# Interface mutations in a minibinder against an MqsA family antitoxin

The target is a type II toxin-antitoxin system MqsA family antitoxin.

Target sequence: MAHNYGDCSFCGGEVKEQRVELEYRYKGQLYLFENVPVGVCQQCGEKFLTAEVAKIIEHMVKTKQKWDKTITVPVAVFHKSAIV

Starting binder sequence: SSMIDQMIEKAANALGYLNEELAQEFLRIAREGKASGDDEEFARKVEEFRRKMIRKLEEMPEDAGLRRMMLIQLIKILQALIDKLRERARRRQ

The predicted pose of the binder on its target:
């Protein structure tokens, strides 16, 4: 197994790998990673990202020139007339 | 391995990604604490190290990306380790 999560640091529960979506901001850019392996405590829900996965994600951002897809996100800007 | 050993391993792993010099500092604290058997002193050393990590987080730009995320995870694990060490210290009284 490439990732050994051990037991949950906070409650002692079983930690199982799940594939999650990860939002990641880096140098003013927003990145979305799908299917990221993360340890999730089955008892308390705490999440554990490993250093190995973190290194991979960082490398992908620094070197990846081709992305699998892009998404459009709406952006709302607070204006003085919109704040009550 | 024990919960304390697992926490030490997880903290050291995160630190190895963030900064190898800090990883070695933490590993020295862990080795000395395990050898001494003085869990309260061990907890105090981890607490001092955790405060150092919080100061580093405060110095990080908000847009530091995954390194900020991992540092936050580390800080939470260090608190859990402190709590567990102090719990064990009380049981050994």
């Amino acid at each position: 197994m490439a990732h050994n999560y051990g037991d949950c640091s906070f409650c002692g529960g079983e930690v199982k790998e799940q594939r999650v979506e990860l939002e990641y901001r880096y140098k003013g850019q927003l990145y979305l990673f799908e299917n990221v392996p993360v340890g999730v405590c089955q008892q308390c829900g705490e999440k554990f990202l490993t250093a190995e996965v973190a290194k991979i994600i960082e490398h992908m951002v620094k070197t990846k020139q081709k992305w699998d897809k892009t998404i459009t996100v709406p952006v709302a800007v607070f204006h003085k007339s919109a704040i009550v | 391995s024990s919960m304390i050993d697992q926490m030490i391993e997880k903290a050291a792993n995160a630190l190895g990604y963030l900064n190898e010099e800090l990883a070695q500092e933490f590993l020295r604290i862990a080795r000395e604490g395990k050898a001494s058997g003085d869990d309260e002193e061990f907890a105090r050393k981890v607490e001092e190290f955790r405060r150092k990590m919080i100061r580093k987080l405060e110095e990080m730009p908000e847009d530091a990306g995954l390194r900020r995320m991992m540092l936050i995870q580390l800080i939470k694990i260090l608190q859990a380790l402190i709590d567990k060490l102090r719990e064990r210290a009380r049981r050994r009284q």

All structures and changes in binding described here are computed predictions, not laboratory measurements.

## The target loop from Y5 to F10

The mutation Q6K, in helix 1 of the starting binder, sends computed binding sharply down. Q6 hydrogen-bonds to both the backbone and the side chain of target D7, whereas the lysine variant cannot be placed reliably on the target. A positive charge beside an aspartate looks attractive, but the site may depend on the shorter reach and neutral amide of glutamine. The starting sequence remains the working design.

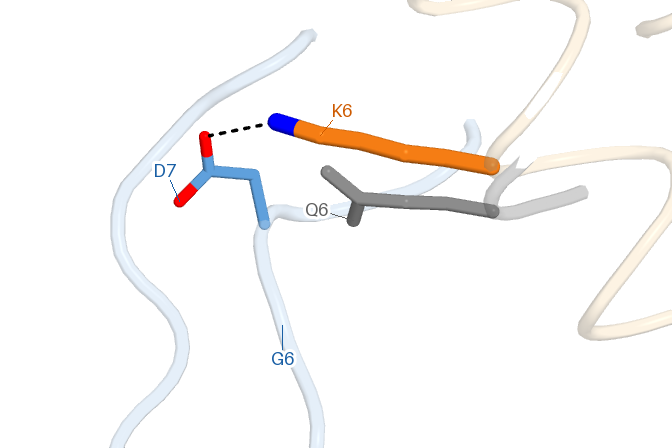
Q6K beside target G6 and D7, with the old side chain in gray, the new one in orange and target residues in blue. The close-ups each come from a single predicted structure, whose polar contacts are dashed; the text goes by what most predictions agree on, which may be fewer bonds.

I77E/A80E, in binder helix 4, is expected to hurt binding severely. Binder A80 rests against target F10, and binder I77 only grazes target S9 and F10. With both glutamates present, no dependable arrangement of the complex emerges. Two carboxylates are probably poor neighbors for an aromatic ring, although their separate effects are unknown.

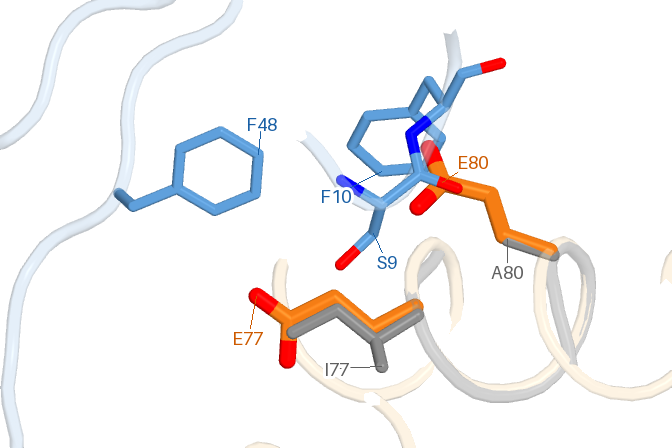
I77E/A80E laid onto the earlier design's pose, near target S9, F10 and F48.

## The hydrophobic patch and flanking backbone contacts

The A23L/L66V variant is predicted to bind more tightly and becomes the working design. Binder position 23, in helix 2, has no lasting contact with the target as either residue. In helix 4, binder L66 lies against target Y24, L49, A54 and I57; valine keeps these contacts except L49 and adds E58. Elsewhere, binder M3 gains packing with target S9, binder N13 with target A51, and binder D63 with target R25. Branching nearer the backbone may let position 66 fit more snugly, but an indirect effect of A23L is also possible.

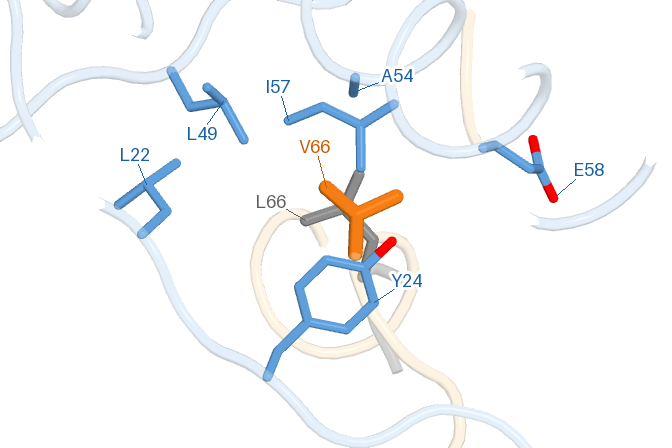
L66V among target L22, Y24, L49, A54, I57 and E58.

With K10S, computed binding falls far below that of the working design. From helix 1, binder K10 donates hydrogen bonds to the backbone of target Y5 and D7 and also bonds to target S9. The serine variant has no well-defined binding mode. Serine is likely too short to reach into this loop and bridge its polar groups as the lysine amine does.

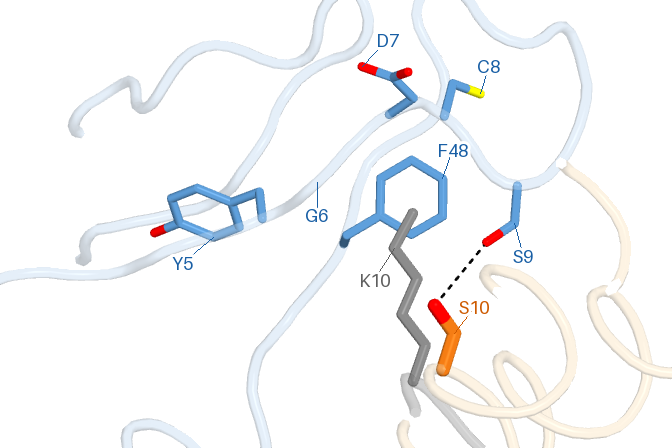
K10S next to the target segment from Y5 to S9 and target F48.

M3V/D63Q is predicted to bind much more weakly. Binder M3, in helix 1, touches target D7 and S9. The binder loop residue D63 lies along target R25, Y26 and K27, pairs its backbone with that of K27 and hydrogen-bonds to the backbone of G28. The variant's placement is too uncertain to assign new contacts. Valine may lack the reach of methionine, or the loss of aspartate's short, charged side chain may disturb the loop; the pair does not separate these possibilities.

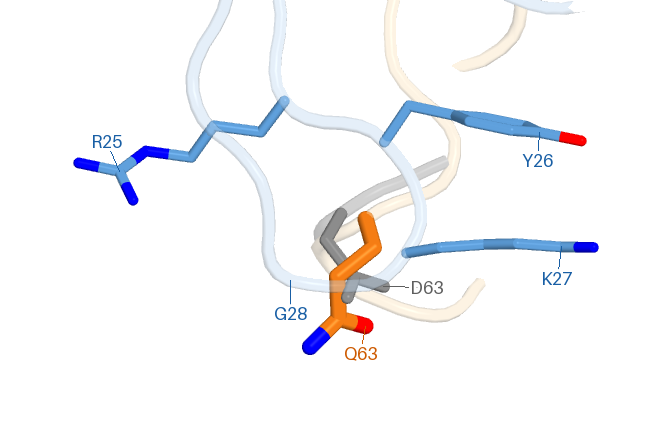
D63Q beside target R25, Y26, K27 and G28.

N13R is expected to hurt greatly. Binder N13, in helix 1, sits against target A51 and hydrogen-bonds to its backbone. Once arginine replaces it, the binder's position becomes uncertain. A compact amide suits a close approach to the main chain, and the long, charged side chain probably cannot reproduce that fit.

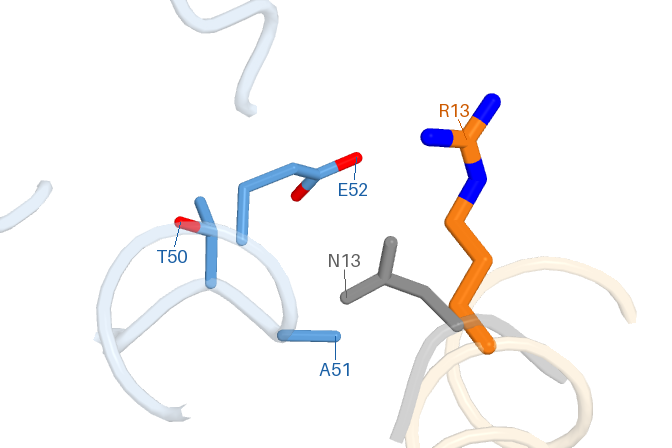
N13R alongside target T50, A51 and E52.

For G65Y, computed binding drops steeply. G65, in the binder loop before helix 4, forms a main-chain hydrogen bond with the backbone of target R25. The tyrosine variant yields no trustworthy model of the complex. Glycine's flexibility and lack of a side chain plausibly allow the two backbones to meet, and a bulky ring could prevent this.

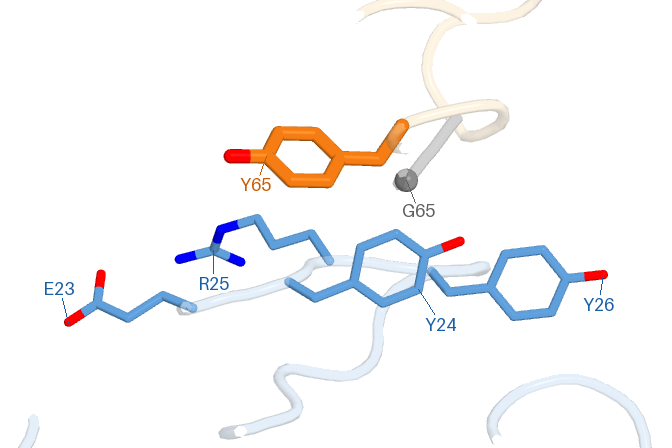
G65Y near target E23, Y24, R25 and Y26.

V66I/M69I raises computed binding, and both helix 4 mutations join the working design. Binder I66 retains the contacts of valine with target Y24, A54, I57 and E58 and also reaches L49. Binder I69 leans on target Y24, as methionine does. Isoleucine keeps valine's branching while adding a carbon, which may fill the hydrophobic patch better, though the less flexible side chain at 69 could contribute too.

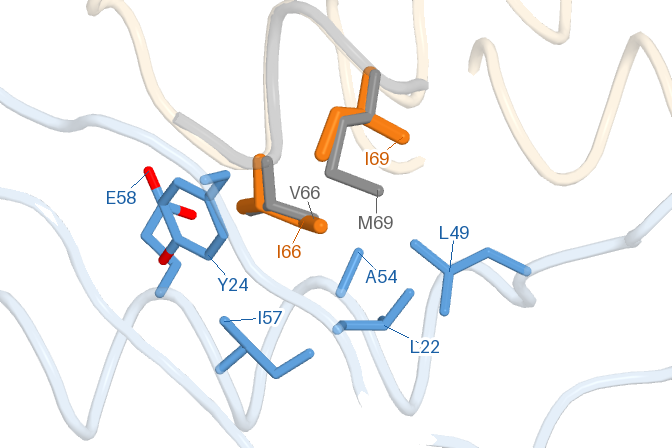
V66I/M69I with target L22, Y24, L49, A54, I57 and E58.

## The edges of the interface

The A80L variant is predicted to bind far more weakly. In the working design, binder A80 fits against target S9 and F10; with leucine, the binder has no clear position on the target. Because the earlier variant with glutamate here also fares poorly, limited space is a plausible explanation, even for a hydrophobic side chain.

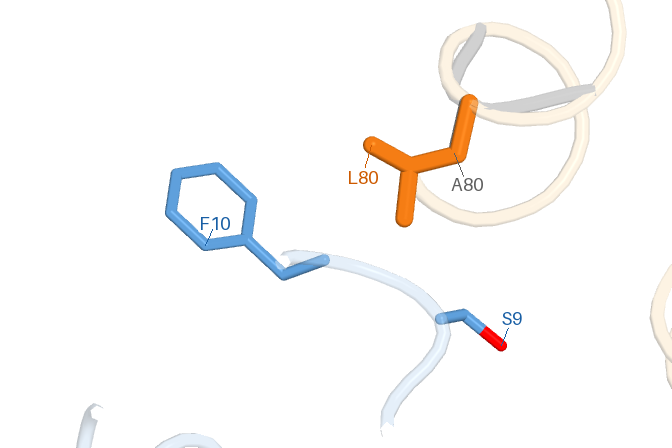
A80L facing target S9 and F10.

With Q6E/R31K, computed binding goes down. Binder E6 keeps the hydrogen bond that glutamine makes to the backbone of target D7, but brings a negative charge close to that aspartate. Binder M3 also loses its contact with D7. Position 31, in binder helix 2, makes no persistent target contact before or after. Charge repulsion is therefore the likelier cause, although Q6E is not tested alone.

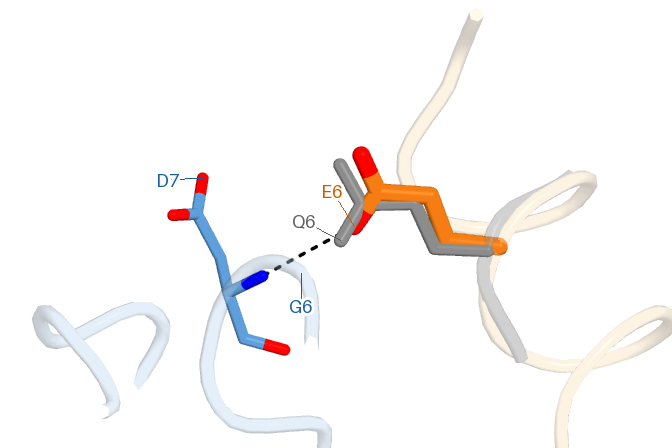
Q6E beside target G6 and D7.

R67F is expected to hurt binding badly. Binder R67, in helix 4, lies against target E58 and forms a salt bridge with it. No reliable bound structure is obtained for phenylalanine. The loss probably reflects replacing a complementary charge with a nonpolar ring that cannot pair with the carboxylate.

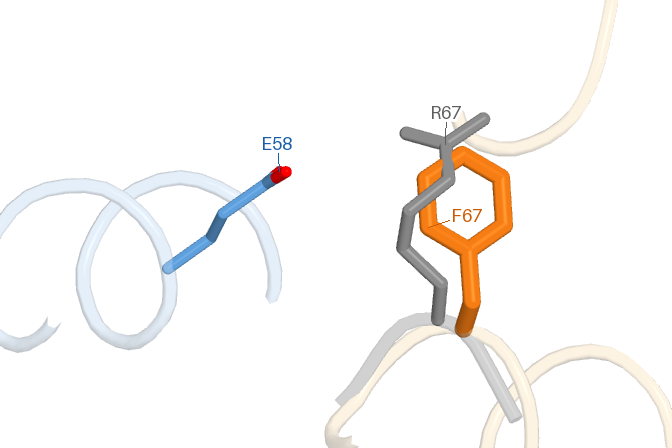
R67F opposite target E58.

M7L lowers computed binding by a wide margin. At this helix 1 position, leucine touches target S9 just as methionine does, but other interactions disappear: binder M3 leaves target D7, binder N13 loses its hydrogen bond to target A51, and binder A80 leaves target S9. The branched leucine may shift how the binder sits, where flexible methionine can adapt.

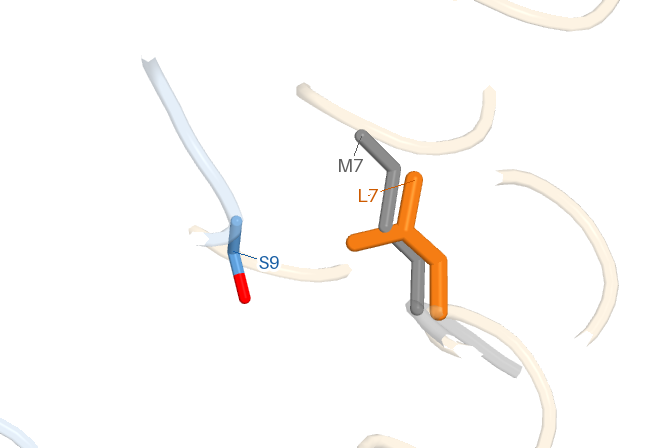
M7L next to target S9.

D63A/I77V is predicted to weaken binding greatly. Binder A63 only brushes target R25, Y26 and K27, and the hydrogen bonds from D63 to the backbone of target K27 and G28 are gone. Binder V77, like isoleucine, makes only marginal contact with target S9 and F10. A new contact between binder K10 and target F48 does not compensate. Both variants that replace D63 fare poorly, suggesting that aspartate anchors this loop, though each carries a second mutation.

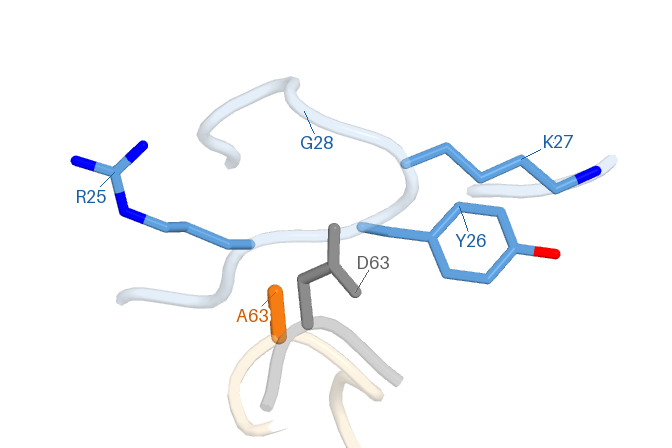
D63A with target R25, Y26, K27 and G28.

## The target helix and neighboring Y24

Y17H/I69F brings a large fall in computed binding. Binder Y17, in helix 1, covers target A51, A54, K55 and E58 and hydrogen-bonds to E58, while binder I69 meets target Y24. The variant's binding mode is unresolved. The smaller, more polar histidine may cover the target helix less well, or phenylalanine may crowd Y24.

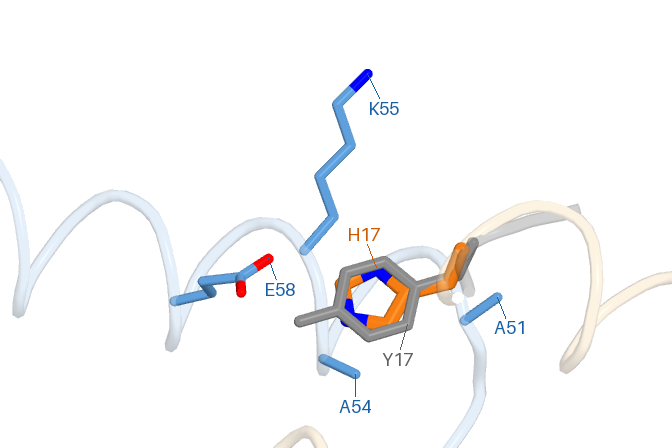
Y17H against target A51, A54, K55 and E58.

The I66L/L74N variant is predicted to bind much more weakly. Binder L66 keeps target Y24, A54 and I57 but lacks isoleucine's contacts with L49 and E58. Binder I69 also loses target Y24, while binder I77 gains target F48. Neither residue at binder position 74 steadily touches the target, but a polar asparagine could destabilize helix 4 or its packing within the binder. Either mutation could account for the decline.

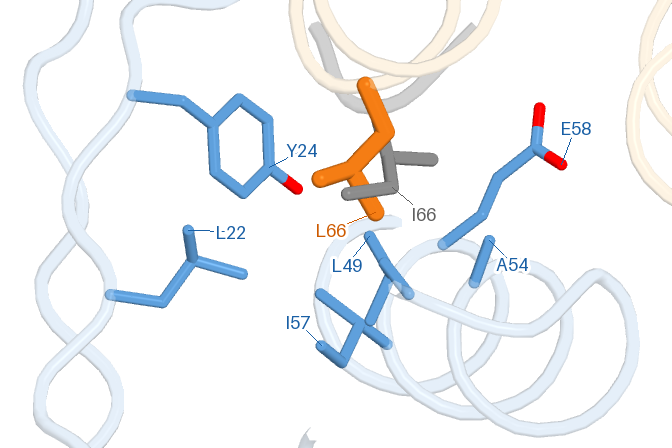
I66L among target L22, Y24, L49, A54, I57 and E58.

Y17F is expected to help and is carried into the working design. Binder F17 preserves the ring's contacts with target A51, A54, K55 and E58, giving up the hydrogen bond to E58. The hydroxyl thus appears dispensable. The contacts alone do not explain the gain, though a less polar ring may be easier to bury against the two alanines.

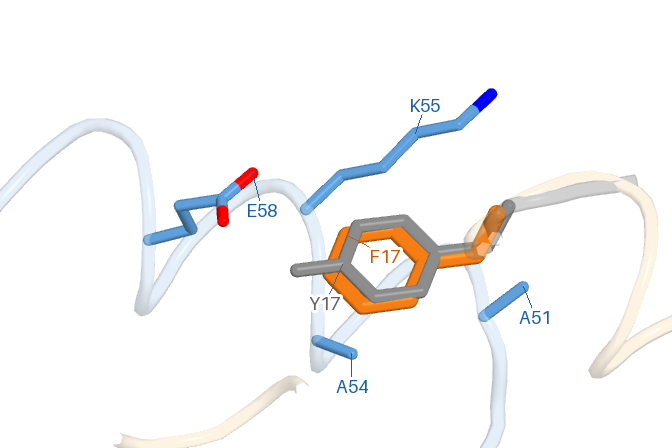
Y17F against target A51, A54, K55 and E58.

## The whole interface

The best design overall carries Y17F/A23L/L66I/M69I and is predicted to bind far more tightly than the starting binder.

Final binder sequence: SSMIDQMIEKAANALGFLNEELLQEFLRIAREGKASGDDEEFARKVEEFRRKMIRKLEEMPEDAGIRRIMLIQLIKILQALIDKLRERARRRQ

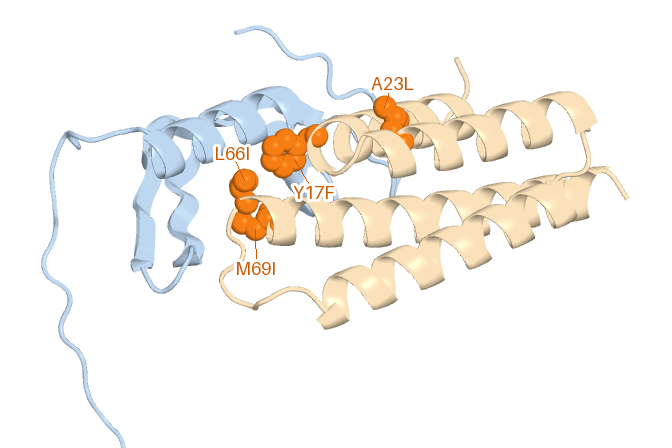
The final complex, with the target in pale blue, the binder in pale orange and side chains that differ from the start as orange spheres.

The predictions favor a hydrophobic center held between closely fitted polar contacts. On the binder, this means phenylalanine at 17 against the target helix, with I66, I69 and M70 covering the patch formed by target Y24, L49, A54 and I57. A β-branched residue appears to suit binder position 66, although it is only ever changed alongside another residue.

Around this center, the predictions favor a neutral amide at binder position 6, flexible methionine at 7, lysine at 10 and a compact asparagine at 13. They also favor keeping binder D63 and G65 against the target backbone and binder R67 paired with target E58. Binder Q73 hydrogen-bonds to the backbone of target L49, and binder K76 pairs with target E46, but like M70 they are not varied. The predictions argue against added bulk at binder positions 13, 65 and 80, lysine at 6, a short side chain at 10, and probably acidic residues beside target D7 or F10.